Redesigning a minibinder against a hydrogenase expression/formation protein

The starting design is a helical minibinder of 63 residues, set against a hydrogenase expression/formation protein from Selenomonadaceae, whose sequence here may be a single domain.

Target: MKSIYDEIVPVAPVTVLGIGNIILRDEGFGVRAMEYLEEHYSFPQEVRLLDGGTLGPELLHFVTGTEKLLILDAVAGDAAPGTVYRFENDAVMAHFQEKMSSHEIGIQDVLAWLTVTGRSIPNVVVLGMQPYELTAGLTLSPEMAAALPSFAHRAVEELVRFGVIPKERSVQRRQTA

Starting design: MRLSRDEFLEAARAYARRKGFDVSDEAILRRVRGAGLEPNDLDSLQYLFDFYRRRRFRELAAR

Folding the sequences together gives this model.
């Protein structure tokens, strides 16, 4: 027999997690992209957007039990700045093991713990962009700031693949006849 | 990196607002000084970002 209880930590079926350090310019791109999505789109109830920043263990409670996880990040690969990377499922862990900045350690540890304890998230996608500027500062490089709308659209496409349909907020002037 | 007080307060207010909190300058300064920090650099600002981020997480958990 089940009893109705305390809300402990609500689990969303679909989670969008922005990670990165917003005091290091483009290293904060994942958080900034998540904020852009939050400002410019509305989301179905089953989608939760989280600003993970550089947090580690606290993320465990918010991603455990989610069915589909989209991670937004600044990804330093071998390609030119501005390159968009996509890793899915097993490739996500391989990526974190081979190339890891300090802000990725927390989420990597959480995902590894979930795997070891038999609670792996069935669908994990990392969508990231190669940074231009990683020095101290509160603003994205002009190039990554300009890329936010198109990157957010790519993130929306991933959510559509997850089976949810975000709607762009109408913030432009109305078209006049 | 060093920030003017105004730059510091504007950044802290903007971040807090994005997390759903409308906070006064006085509350920001009280928080920073209560942590033994000064309102003048990115490390102190990161402390505030983490504080508001964790506060948002606690609100989400309470729903």
């Amino acid at each position: 027999m089940k009893s109705i209880y305390d809300e402990i930590v609500p689990v969303a079926p679909v989670t969008v997690l922005g990670i990165g350090n917003i005091i290091l310019r483009d290293e904060g791109f994942g958080v900034r992209a998540m904020e852009y999505l939050e400002e410019h789109y509305s989301f179905p109830q089953e989608v939760r957007l989280l600003d993970g920043g550089t947090l580690g263990p606290e993320l465990l409670h918010f991603v455990t039990g989610t069915e589909k996880l989209l991670i937004l990040d600044a990804v330093a690969g071998d390609a030119a700045p501005g390159t968009v990377y996509r890793f899915e499922n097993d490739a996500v862990m391989a990526h974190f093991q081979e190339k890891m900045s300090s802000h990725e350690i927390g989420i990597q540890d959480v995902l590894a713990w979930l795997t070891v304890t038999g609670r792996s998230i069935p669908n994990v996608v990392v969508l990231g962009m190669q940074p231009y500027e990683l020095t101290a500062g509160l603003t994205l490089s002009p190039e990554m700031a300009a890329a936010l709308p198109s990157f957010a659209h790519r993130a929306v496409e991933e959510l559509v693949r997850f089976g949810v349909i975000p709607k762009e907020r109408s913030v432009q002037r109305r078209q006049t006849a | 990196m060093r920030l003017s007080r105004d730059e510091f307060l504007e950044a802290a207010r903007a971040y807090a607002r994005r997390k759903g909190f409308d906070v006064s300058d006085e509350a920001i300064l009280r928080r920073v000084r209560g942590a033994g920090l000064e309102p003048n650099d990115l490390d102190s600002l990161q402390y505030l970002f983490d504080f508001y981020r964790r506060r948002r997480f606690r609100e989400l958990a309470a729903r």

The binder's third helix supplies most of the interface. Its L42, L45 and F49 cover a hydrophobic loop patch made of the target's I22, I23 and L138, while R53, R54 and F57 continue along the target surface from D51 to F62. From the first helix, Y15, R18 and K19 face the target's I22, E35 and D51. All structures and binding effects here are computed, and none has been tested by experiment. Each variant is made from the best design so far and compared with it, and every replacement is in the binder.

Q: Binder K19 forms salt bridges with the target's E35 and D51. Is the interaction likely to be reinforced by K19D?

A: No, it is likely left as is, and the starting design stays. D19 has no lasting contact with the target, but neighboring R18 picks up a salt bridge to D51. That substitute pairing may explain why a charge reversal beside two carboxylates is tolerated.

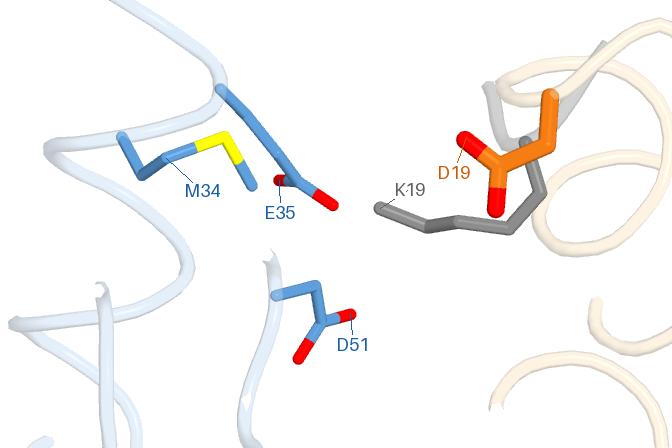
K19D near the target's M34, E35 and D51, with the old side chain gray, the new one orange and target residues blue. Each close-up shows one of several predicted models, with close polar atoms joined by dashes; a bond that most other predictions lack is treated as absent in the text.

Q: Binder R18 pairs with the target's E35 and lies near its R32, while F49 rests against the target's I22, I23 and L138. Do R18E and F49Q together hurt predicted binding?

A: Yes, badly, and both are dropped. The model cannot place this variant reliably. An acid facing E35 and a polar amide in a hydrophobic patch are both plausible causes, and their effects cannot be separated.

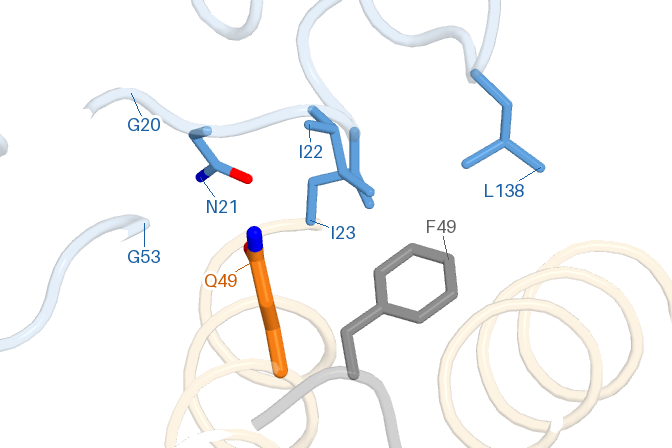
F49Q with the target's I22, I23 and L138.

Q: R18I exchanges the arginine that pairs with the target's E35 for a branched hydrocarbon. Does it make the binder stickier?

A: No, the prediction is much less sticky, so R18 stays. Isoleucine still touches E35 but cannot form a salt bridge. The charge pairing seems to be worth more than any relief from having a positive group near the target's R32.

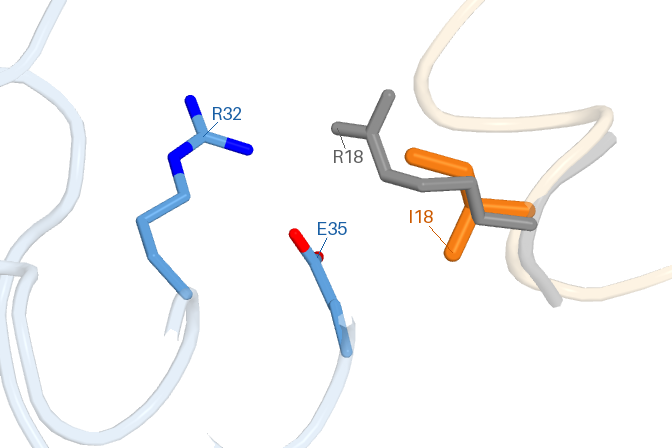
R18I with the target's R32 and E35.

Q: Binder F57, in the third helix, lies against the target's D51, L55, L59 and F62. Is F57L predicted to be affinity-enhancing, affinity-reducing or affinity-neutral?

A: Affinity-enhancing in the model, and this becomes the best design so far. L57 contacts the target's L50 and F62, and binder A61 now reaches F62 too. The smaller, more flexible side chain may let this end of the helix settle against the target while keeping the contact hydrophobic.

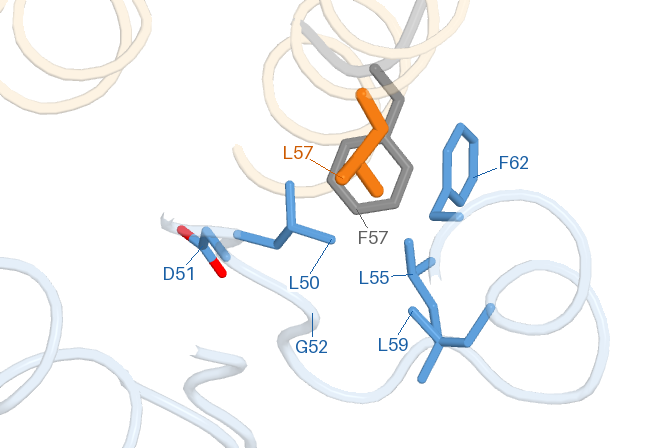
F57L among the target's L50, D51, L55, L59 and F62.

Q: Binder L42 touches the target's I23, A136 and L138, F49 touches its I22, I23 and L138, and the terminal R63 only grazes its P10. Would you expect L42I, F49L and R63A to destabilise the complex?

A: No, stability likely stays about the same, and the variant is not kept. I42 retains only I23, L49 only I22, and A63 is free of the target. Binder Q46 loses its hydrogen bond to the target's N21, while R56 gains a salt bridge to the target's E38. That bridge might offset the thinner packing, though the contacts do not fully explain the result.

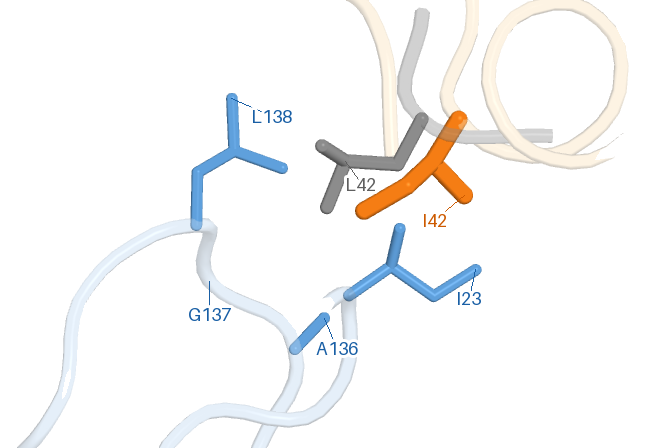
L42I with the target's I23, A136, G137 and L138.

Q: Binder R18 still lies along the target's E35 and pairs with its charge. Does R18Y help or hurt?

A: It is predicted to hurt greatly and is discarded. Y18 touches E35 and hydrogen-bonds to the target's E38, but both positions 18 and 19 lose their salt bridges to E35, and L57 slips off the target's L50. A neutral hydrogen bond appears to be a poor exchange for charge pairing here.

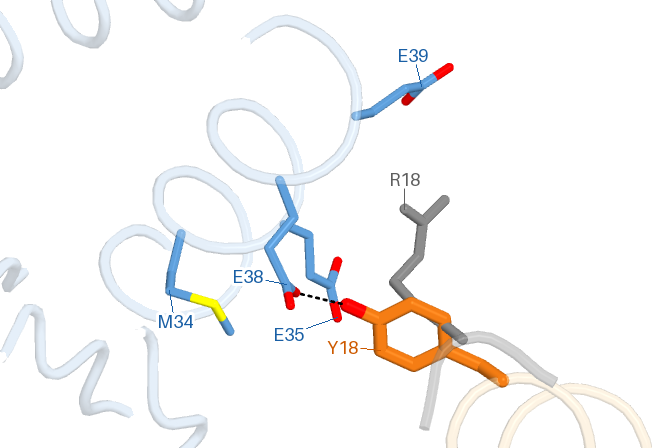
R18Y with the target's M34, E35, E38 and E39.

Q: Binder K19 bridges the target's E35 and D51, and S24 sits in a loop away from the interface. Is the interaction likely to be reinforced by K19R with S24T?

A: Yes, likely reinforced, and both replacements join F57L in the best design so far. R19 keeps both salt bridges and now also packs against E35, while T24 stays clear of the target. Arginine's broad guanidinium group suits a place between two carboxylates, making it the likelier contributor, although neither replacement is tested alone.

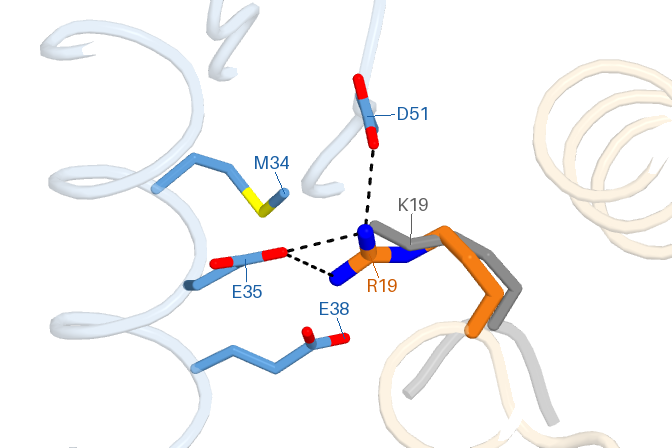
K19R with the target's M34, E35, E38 and D51.

Q: Binder R18 and R19 both pair with the target's E35, and R19 also pairs with its D51. Do R18N and R19A hurt predicted binding?

A: Yes, severely, so both arginines stay. N18 scarcely reaches E35, and A19 makes no steady contact. Unlike the K19D variant, this one probably suffers because neither position retains a positive charge to cover for the other.

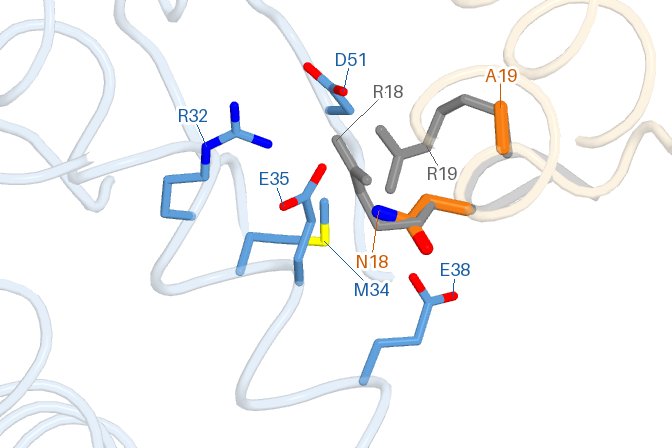
R18N and R19A with the target's R32, E35, E38 and D51.

Q: Binder R53 lies across the target's D51, G52, G53 and L55, pairing with D51, and R54 touches the target's L55 and pairs with its E58. Do R53H and R54W make the binder stickier?

A: No, it is predicted to be far less sticky, and the pair is rejected. No dependable bound arrangement emerges. Histidine is shorter and mostly neutral, and tryptophan is bulky and uncharged, so the salt bridges are probably lost, though either replacement could dominate.

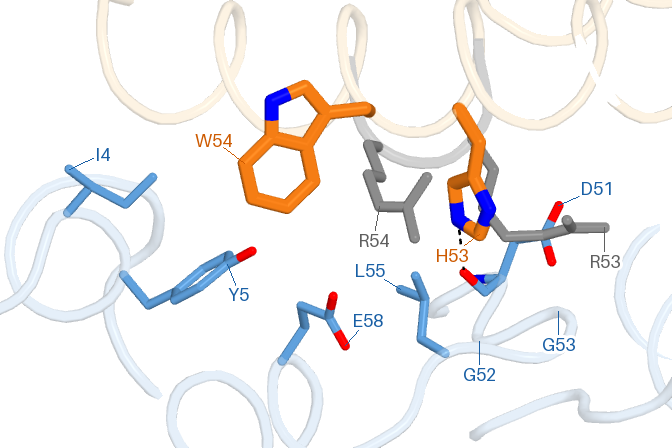
R53H and R54W with the target's D51, G52, G53, L55 and E58.

Q: Binder R18 pairs with the target's E35, D43 brushes its I23, and R53 pairs with its D51. How would you categorise R18K, D43T and R53D together?

A: Strongly affinity-reducing by prediction, and none is carried forward. The binder's placement is again uncertain. R53D is the chemical suspect, since it would aim an acid at the target's D51, but the combination cannot show whether lysine would serve at position 18.

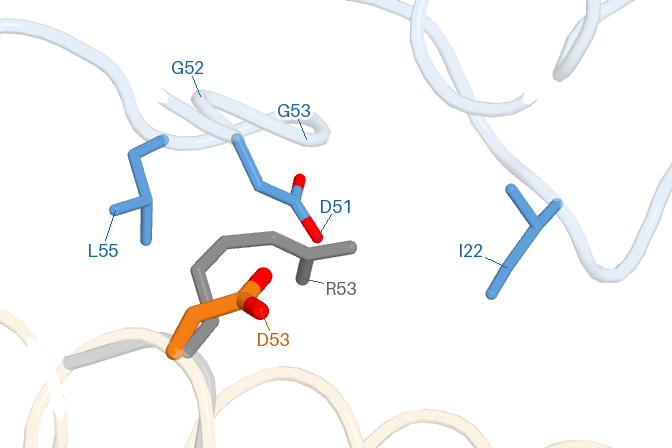
R53D laid onto the earlier design's pose, with the target's I22, D51, G52, G53 and L55.

Q: Binder F49 spans the target's I22, I23 and L138. Would you expect F49L alone to destabilise the complex?

A: Yes, it is likely destabilised, so F49 stays. Leucine reaches only I22, Q46 loses its hydrogen bond to the target's N21, and R19 no longer packs against the target's D51. The ring seems to span this patch better. The earlier neutral variant containing F49L had other replacements and a different parent, which may have masked the cost.

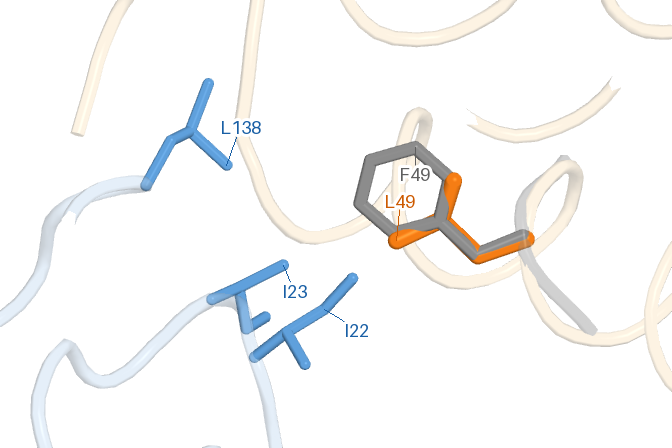
F49L with the target's I22, I23 and L138.

Q: Binder S4 lies off the interface, F49 covers the hydrophobic patch, and R58 just skims the target's F62. Do S4T, F49L and R58A help or hurt?

A: They hurt in the model and are set aside. T4 and A58 make no lasting contact, L49 again holds only I22, and R54 loses touch with the target's L55. The resemblance to F49L alone suggests that the missing ring is the main cause.

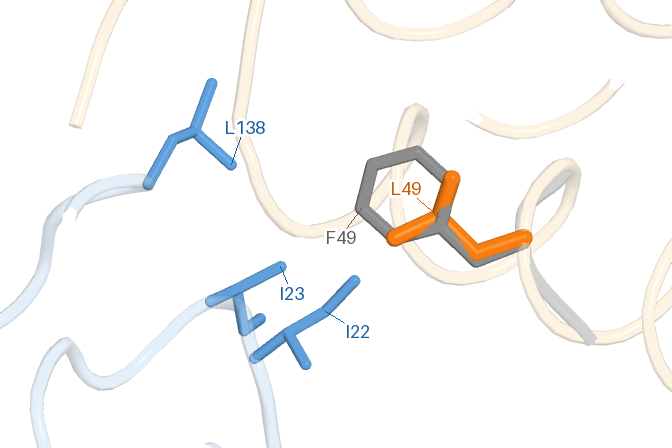
F49L with the target's I22, I23 and L138 around it.

Q: Binder A27, in the second helix, makes no steady contact with the target. Is the interaction likely to be reinforced by A27E?

A: No, it is likely unchanged, and A27 is retained. E27 also stays away from the target, so its charge presumably has nothing there to attract or repel.

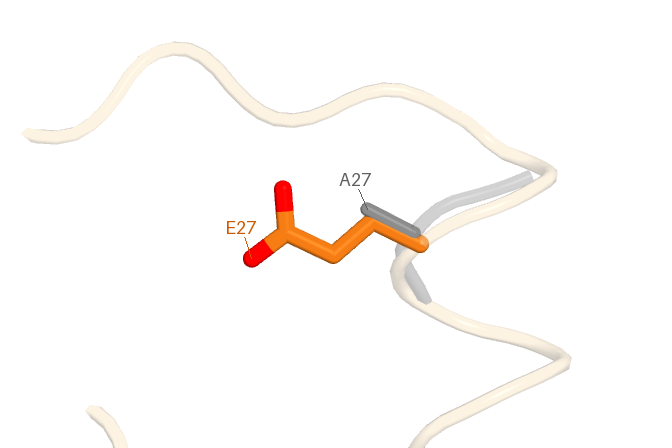
A27E, with no target residue close enough to be drawn.

Q: Binder R18 pairs with the target's E35, now with arginine as its neighbor at position 19. Does R18Y hurt predicted binding in this setting?

A: Yes, heavily, and it is dropped. Y18 again touches E35 and hydrogen-bonds to the target's E38, while R19 loses its hold on E35. With either lysine or arginine next door, tyrosine seems to disrupt its neighbor's pairing as well as giving up its own.

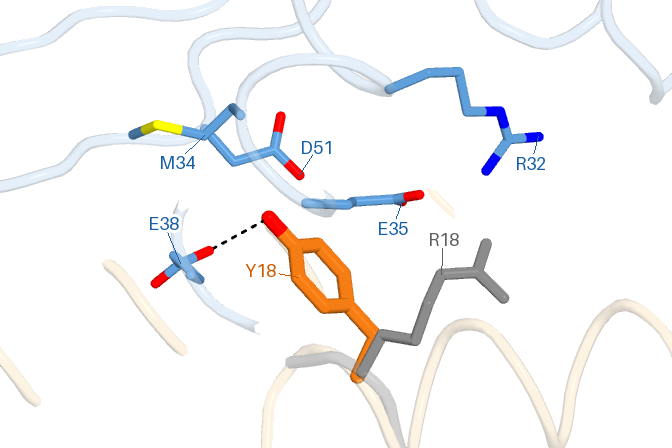
R18Y with the target's R32, E35, E38 and D51.

Q: Binder Y15 touches the target's I22 and hydrogen-bonds to its D51, L57 meets its L50 and F62, and L60 lightly brushes its R48 to L50 strand. Do Y15N, L57I and L60D make the binder stickier?

A: No, much less sticky is the prediction, and all are discarded. N15 hardly reaches I22, I57 keeps only F62, D60 loses the strand, and A61 leaves F62. Hydrophobic contact thins in both helices, which probably explains the drop without singling out one replacement.

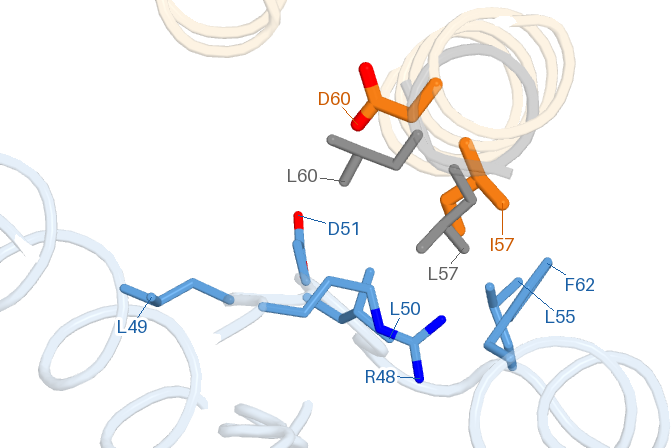
L57I and L60D with the target's R48, L49, L50 and F62.

Q: Binder R53 pairs with the target's D51 and covers the loop after it, while R63 grazes the target's P10. Are R53Q and R63F together predicted to enhance affinity, reduce it or leave it alone?

A: The predicted affinity is greatly reduced, and neither is kept. Q53 hydrogen-bonds to the backbone of the target's D51 and G52 but forms no salt bridge, and R54 loosens against the target's L55 and E58. Since F63 only skims the target's I8, the lost charge at position 53 is the likelier cause.

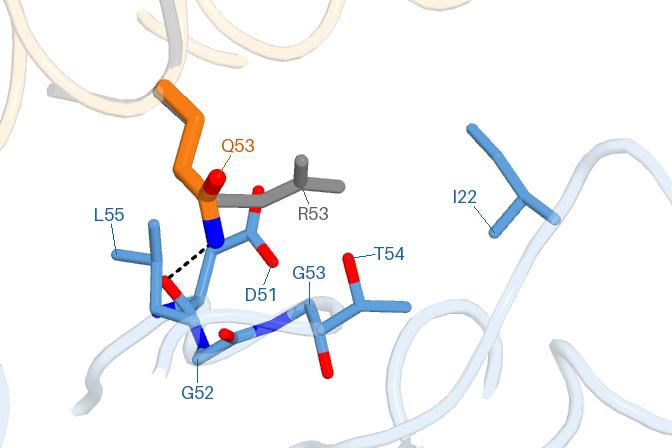
R53Q with the target's D51, G52, G53 and L55.

Q: Binder A11 brushes the target's L138, R19 bridges its E35 and D51, and R54 pairs with its E58. Would you expect A11G, R19Q and R54Q to destabilise the complex?

A: Yes, likely by a wide margin, so the variant is dropped. G11 loses contact, Q19 offers only a hydrogen bond to D51, and Q54 keeps only the target's L55. Lost salt bridges and glycine's tendency to loosen a helix could both contribute. Because K19D was tolerated, position 19 alone may not account for it.

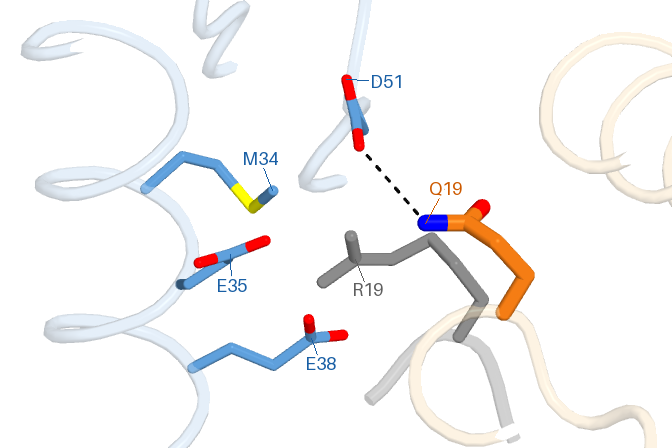
R19Q with the target's M34, E35, E38 and D51.

Q: Binder S4 is away from the target, Y15 touches the target's I22 and hydrogen-bonds to its D51, and L60 sits lightly on its R48 to L50 strand. Do S4T, Y15F and L60I help or hurt?

A: They are predicted to help, and all three enter the best design so far. F15 keeps I22 without the hydrogen bond, I60 settles against R48 and L50, and R56 gains a salt bridge to the target's E38. T4 makes no contact. Closer packing on the strand and the new bridge may explain the gain, but no replacement can be credited alone.

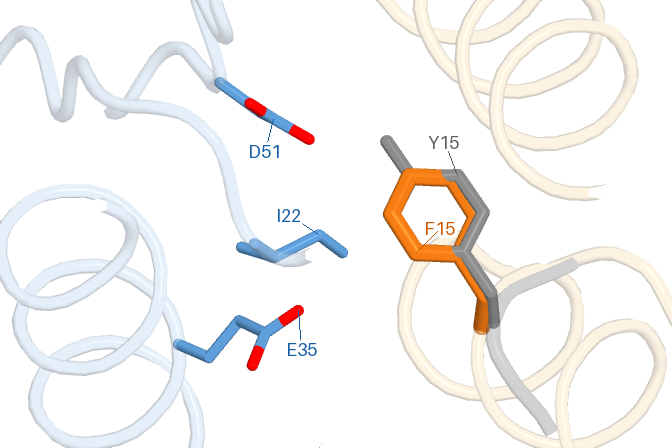
Y15F with the target's I22, E35 and D51.

Q: Binder R56 now pairs with the target's E38, and A61 rests against its F62. Is the interaction likely to be reinforced by R56E with A61S?

A: No, it is likely undermined, and neither is kept. S61 still touches F62, but E56 sits close to the target's E38 and D51. Turning an attraction into a repulsion is the more probable cause.

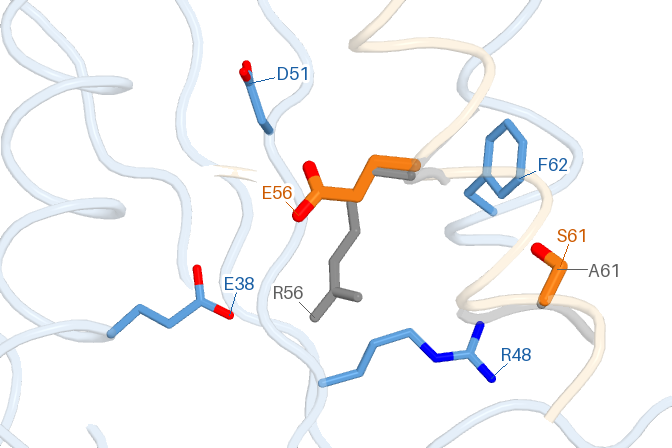
R56E and A61S with the target's E38, R48, D51 and F62.

The best design overall carries S4T, Y15F, K19R, S24T, F57L and L60I. It is predicted to bind far better than the start, and its interface is modelled with confidence.

Final design: MRLTRDEFLEAARAFARRRGFDVTDEAILRRVRGAGLEPNDLDSLQYLFDFYRRRRLREIAAR

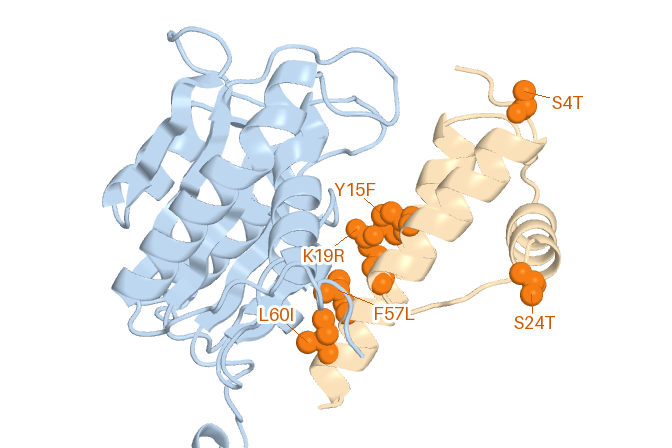
The final complex, with the target pale blue, the binder pale orange and side chains that differ from the start as orange spheres.

Against this target, the predictions favor positive side chains facing its acidic residues: binder R18 near E35, R19 between E35 and D51, R53 across D51 and the following loop, R54 at E58, and R56 at E38. The case for R18 is the most direct, since replacing it alone with isoleucine or tyrosine costs heavily, even though the final model shows it only packing against E35. Position 19 is more forgiving while R18 is present, and the support for R53, R54 and R56 comes from combined replacements.

The predictions also favor hydrophobic side chains fitted to each site. The target's I22, I23 and L138 patch is covered by binder F15, L42, L45 and F49, with a ring preferred at 49 and the hydroxyl at 15 apparently dispensable. Near the target's L50 and F62, leucine does better than phenylalanine at 57, supported by I60 and A61. They argue against stripping charge from the interface arginines, placing acids at 53 or 56, shrinking F49, and putting small polar residues where these hydrophobic contacts form.